The target was the Core-binding (CB) domain-containing protein from Phytophthora.

Target sequence: MADCDWGKLKEKIRGIRENTRSRTTYQKSYCRFLAWVVQNKSELVSAPFAERLGDTSDCSLHQLRSRVKEKLCPQSSIIPLEFEALTAEDCVTWLVTLTRKDGSGLSYSALNTHRASLFNLYRDYGCTMSKALESELTTYFKGLKHTLAKEASNGTG

Starting minibinder sequence: MDAETRRQIQDVFDLLRIPPSEITDEQVEMLESHAGDLKAQIRELRRGRSGLPPKRREYVRVRNAQLSFILARVERRVAEARARAAQ

A model of the two together, with the target as the first chain:
């Protein structure tokens, strides 16, 4: 709570922009990503952010997402991840875990929204996604799209 | 997706992060085993797809495409490892 008070004026200006559906959607998505990282790739969590989160060993994923959202403050000096260590494989692994309740996949469009949230995570903390990582994610999505077209043309559905 | 399937996917990506110069024969064999599992999952999803409503078929097709992408990366890494061993 106190960690975000210094940004009250900036929060008011940002609040106008954050009333848009796309900004809220991106923040929800990358909080899910951060919770996943805390649970599955904890070595990528920055030491200051890990300290802010406290002991998470007995948190459910839902509880962890809520705590991440509570403790995350984009205007703070605390960077949540070791962004330079984050790989395309890490990002794709997370994207592959995003399934519907019955285990089937999300739509291509929904997956693209989650990719956009990763760009927004970098941007919100003043970080730049490397050209290599950006290119690998683009290659993943192009490959996914190509495979979807191939599956449709083969008459397997 | 159940926890076992999610863990399996995680294991595959952890293996794929290992540099080609550092991957062991045992780890390559683990990748080969995962390739077999992925192929089986892809076939099972494809087999059940035709009886689904159009929207559900789209979701299954996306999942199949994701698994096919992972399989291609696994197979390339195994092929690279076998090529190195042949030298």
């Amino acid at each position: 709570m106190a960690d975000c008070d210094w940004g009250k004026l900036k929060e008011k200006i940002r609040g106008i922009r954050e009333n848009t559906r796309s900004r809220t959607t991106y923040q929800k998505s990358y909080c899910r990503f951060l919770a996943w990282v805390v649970q599955n790739k904890s070595e990528l969590v920055s030491a200051p952010f890990a300290e802010r989160l406290g002991d998470t060993s007995d948190c459910s994923l839902h509880q962890l997402r809520s705590r991440v959202k509570e403790k995350l403050c984009p205007q703070s000096s605390i960077i949540p991840l070791e962004f330079e260590a984050l790989t395309a494989e890490d990002c794709v692994t997370w994207l592959v875990t995003l399934t519907r309740k019955d285990g089937s996949g999300l739509s291509y469009s929904a997956l693209n929204t989650h990719r956009a949230s990763l760009f927004n995570l970098y941007r919100d903390y003043g970080c730049t996604m490397s050209k290599a990582l950006e290119s690998e994610l683009t290659t993943y999505f192009k490959g996914l799209k190509h495979t979807l077209a191939k599956e449709a043309s083969n008459g397997t559905g | 997706m159940d926890a076992e399937t999610r863990r399996q996917i995680q294991d595959v990506f952890d293996l794929l992060r290992i540099p080609p110069s550092e991957i062991t024969d045992e780890q390559v064999e683990m990748l080969e085993s995962h390739a077999g599992d992925l192929k089986a999952q892809i076939r099972e999803l494809r087999r059940g797809r035709s009886g689904l409503p159009p929207k559900r078929r789209e979701y299954v097709r996306v999942r199949n495409a994701q698994l096919s992408f992972i399989l291609a990366r696994v197979e390339r890494r195994v092929a690279e490892a076998r090529a190195r061993a042949a030298q």

All structures and binding effects here came from computation, not measurement.

## Candidate 1: R46A, R73F

In the prediction, R46A with R73F left the binder holding the target less tightly than the starting design, which remained the baseline. R46, on binder helix 2, had formed a salt bridge with target E151 and rested against T156; R73, on helix 3, had paired with target E89. Neither replacement kept a steady contact, so either lost charge pair could have mattered.

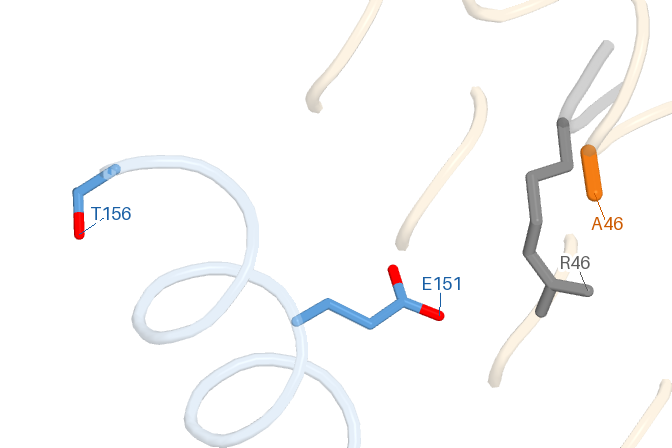
R46A beside target E151 and T156, with the old side chain gray, the new one orange and target residues blue. The close-ups each come from a single predicted structure, whose polar contacts are dashed; the text goes by what most predictions agree on, which may be fewer bonds.

## Candidate 2: Y59G, R73Y

By the model's reckoning, the Y59G, R73Y variant was a weaker binder than the baseline. On helix 3, glycine kept Y59's backbone hydrogen bond to target G105 but had no side chain to lay against R100. Y73 touched target E89 without the salt bridge. The two effects could not be separated.

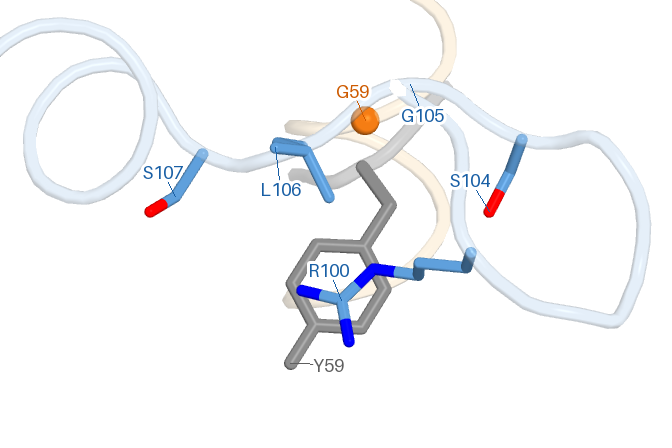
Y59G near target R100 and G105.

## Candidate 3: I42L, R46A, R73F

I42L, R46A and R73F versus the baseline: much weaker predicted binding. As in candidate 1, salt bridges to target E151 and E89 disappeared. Neither residue at position 42, on helix 2, made steady target contact, so the contacts did not explain the larger drop.

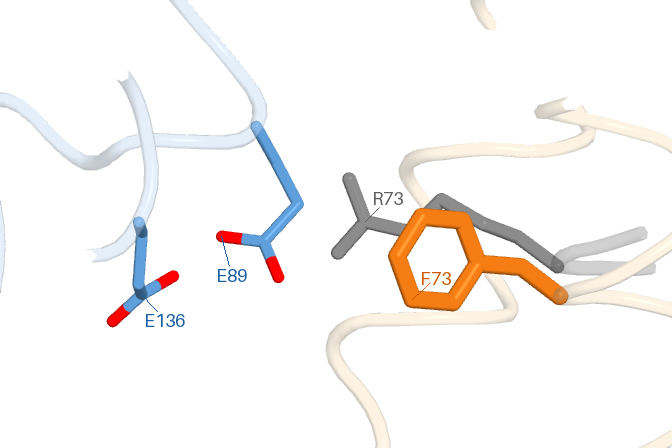
R73F near target E89 and E136.

## Candidate 4: D2N, Y59R, F69A

The thing to know about D2N, Y59R and F69A is that together they strengthened the predicted interaction, becoming the new baseline. R59 kept the hydrogen bond to target G105 and added packing there, despite lying near the like-charged R100. F69A removed a helix 3 contact with target Y140, while loop position 2 made no steady contact either way. Elsewhere, binder F13 reached target V96. No single substitution could be credited.

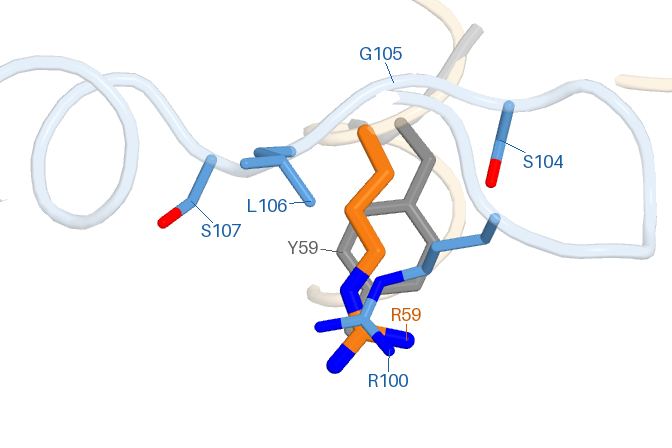
Y59R near target R100 and G105.

## Candidate 5: S68L

S68L was predicted to leave binding about as tight as the baseline's, and was not kept. The helix 3 serine had no lasting target contact, and leucine only grazed target T147 and E151, probably burying too little surface to matter.

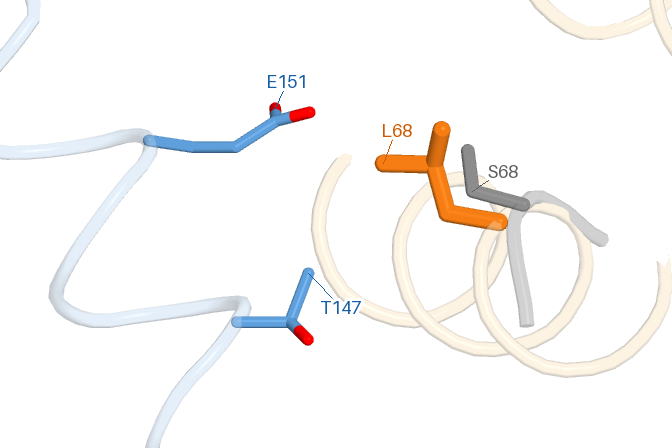
S68L beside target T147 and E151.

## Candidate 6: M30R, R49P

The model rated the M30R, R49P variant a weaker binder than the baseline. Both positions lay on helix 2, but only R49 had engaged the target, hydrogen bonding to the T156 backbone and touching G157. Proline lost both contacts and may also have strained the helix.

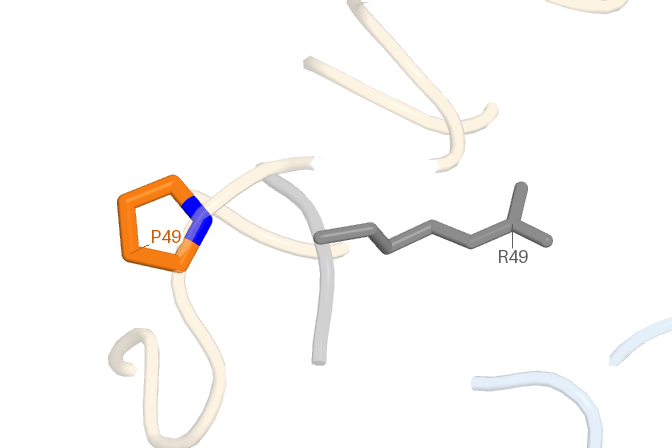
R49P, with the old binder laid onto the new pose and no target residue close enough to draw.

## Candidate 7: R73Y

R73Y alone versus the baseline: far weaker, as computed. The salt bridge to target E89 gave way to a glancing contact with Y140, and binder R59 lost its backbone bond to target G105. Every candidate with an aromatic residue at position 73 had fared worse, suggesting that E89 needed a positive partner.

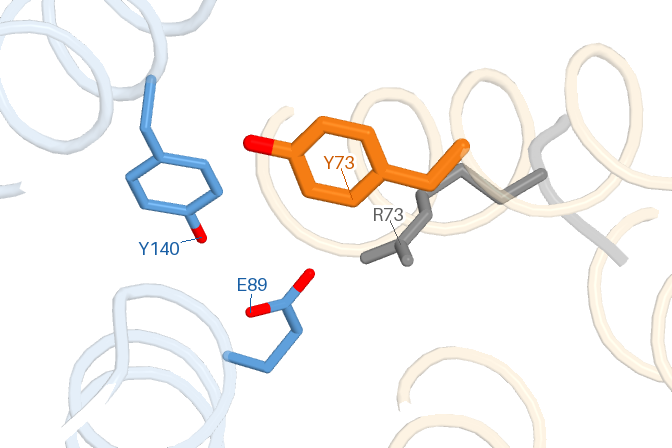
R73Y near target E89 and Y140.

## Candidate 8: Q10R, F13A

Together, Q10R and F13A greatly weakened the predicted interaction relative to the baseline. On helix 1, Q10 had brushed target W36, N40 and T93, while F13 had lain against E89, T93 and V96. The variant could not be placed reliably, leaving its contacts unknown. Losing the ring was a plausible cause, but so was adding the charge.

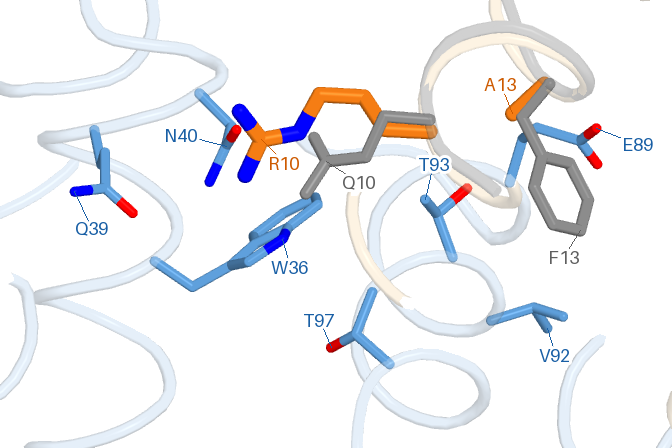
F13A and Q10R laid onto the earlier design's pose, near target W36, N40, E89 and T93.

## Candidate 9: I9R

I9R was expected to leave the binder gripping far less tightly than the baseline. On helix 1, isoleucine had packed against target V96, whereas arginine found no steady partner. A long, charged side chain probably suited this hydrophobic spot poorly.

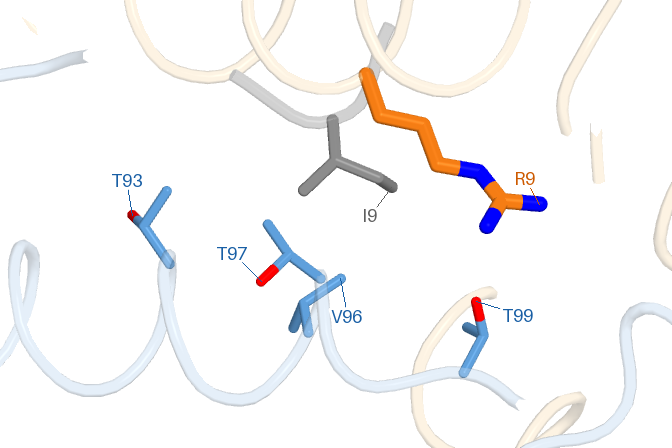
I9R near target V96 and T97.

## Candidate 10: R6M, R63I

By the model's estimate, the R6M, R63I variant was a much weaker binder than the baseline. R6, on helix 1, had touched target T97. R63, on helix 3, had hydrogen bonded to the backbone of target V96 and contacted T99, S104 and G105. An isoleucine side chain cannot donate that bond, but with two substitutions and no dependable bound structure, the cause stayed uncertain.

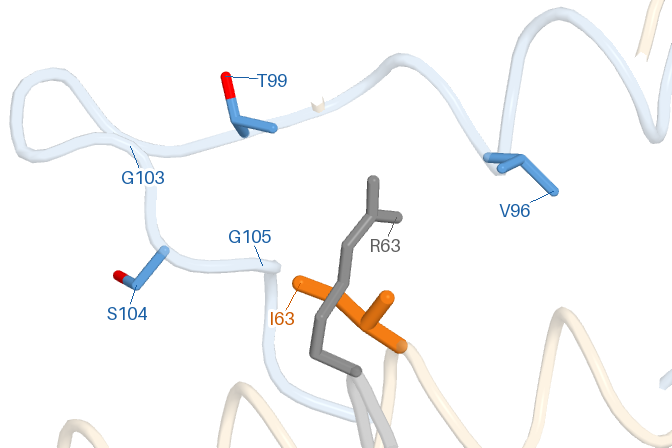
R63I near target V96, T99, S104 and G105.

## Candidate 11: Q10H

Q10H versus the baseline: stronger in the prediction, and carried forward. Where glutamine had only skimmed target W36, N40 and T93, histidine packed against all three. Its flat, rigid ring probably fitted that surface better. Nearby, binder I9 gained contact with target T97, while binder F13 lost V96.

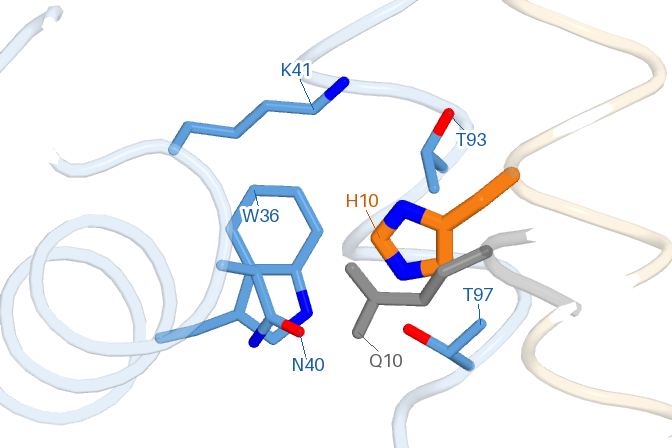
Q10H beside target W36, N40 and T93.

## Candidate 12: H10F, S68L

The point about H10F with S68L is that the pair strengthened the modelled interaction, and both entered the baseline. F10 kept the contacts with target W36, N40 and T93, and binder R6 gained a hydrogen bond to N40. L68 again only grazed target T147 and E151. Since S68L alone had been neutral earlier, the larger, more hydrophobic ring was the likelier contributor.

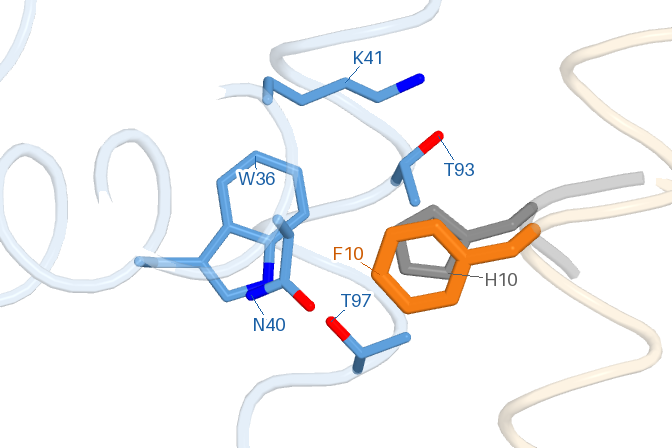
H10F beside target W36, N40 and T93.

## Candidate 13: F13K, R46L, A69L

As modelled, F13K, R46L and A69L left binding far looser than the baseline's. K13 lost the ring's packing against target E89, V92 and T93, and L46 lost the salt bridge to E151. Position 69, whose alanine by then contacted target Y140, merely brushed V96 as leucine. The binder also sat differently, further obscuring each substitution's share.

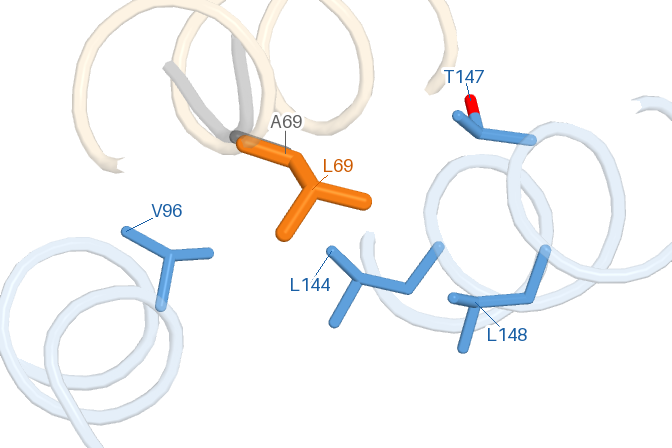
A69L near target V96, L144, T147 and L148, with the old binder laid onto the new pose.

## Candidate 14: F10V, L16F, R17H

The model judged the F10V, L16F, R17H variant a far weaker binder than the baseline. All three lay on helix 1. The smaller V10 retained target T93 but lost W36 and N40, and H17 traded a salt bridge with target D90 for faint contacts. Position 16 scarcely touched target E89 either way. Lost packing and lost charge pairing may both have contributed.

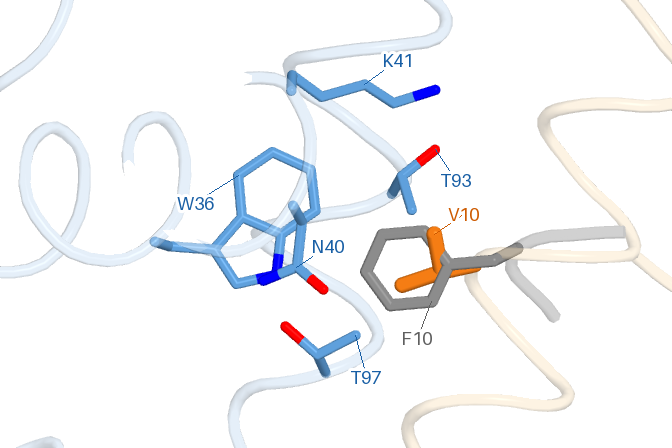
F10V near target W36, N40 and T93.

## Candidate 15: F13H

F13H versus the baseline: weaker computed binding. Histidine gained hydrogen bonds to target K41, D90 and T93 but lost contact with V92. Polar groups must shed water to bond at an interface, so these gains probably did not repay the lost hydrophobic packing.

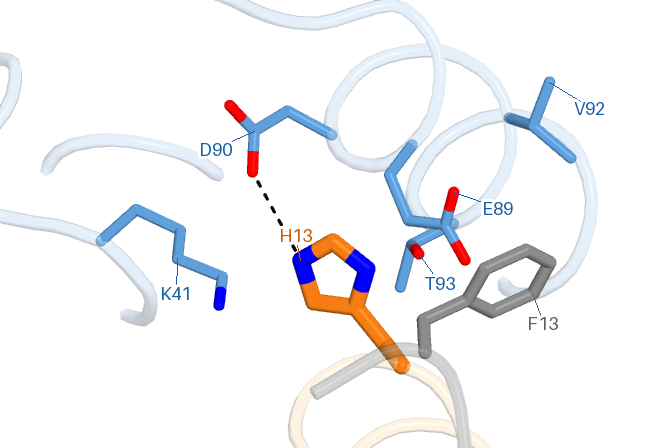
F13H among target K41, E89, D90, V92 and T93.

## What the predictions favored

Candidate 12 was the best design, with far stronger predicted binding than the start. It carried D2N, Q10F, Y59R, S68L and F69A.

Final sequence: MNAETRRQIFDVFDLLRIPPSEITDEQVEMLESHAGDLKAQIRELRRGRSGLPPKRRERVRVRNAQLLAILARVERRVAEARARAAQ

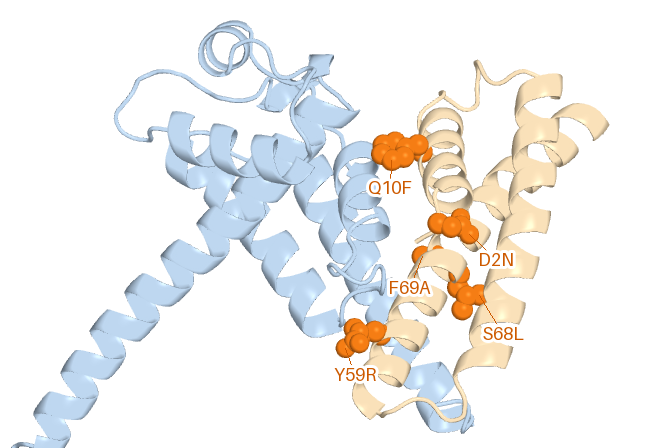
The final complex, with the target pale blue, the binder pale orange and side chains differing from the start as orange spheres.

On binder helix 1, the predictions favored hydrophobic packing: isoleucine at 9 against target V96, phenylalanine at 10 against W36, N40 and T93, and phenylalanine at 13 against E89, V92 and T93.

They also favored arginines facing the target's acidic residues, most clearly binder R73 with E89. Support for R17 with D90, R46 and R49 near E151, and R63 against the V96 backbone came only from combined substitutions. Positions 59, 68 and 69 accepted some change.

The changes to avoid, by these predictions, were a positive charge at 9, a small or polar replacement for phenylalanine at 10 or 13, and removal of the arginines that paired with the target.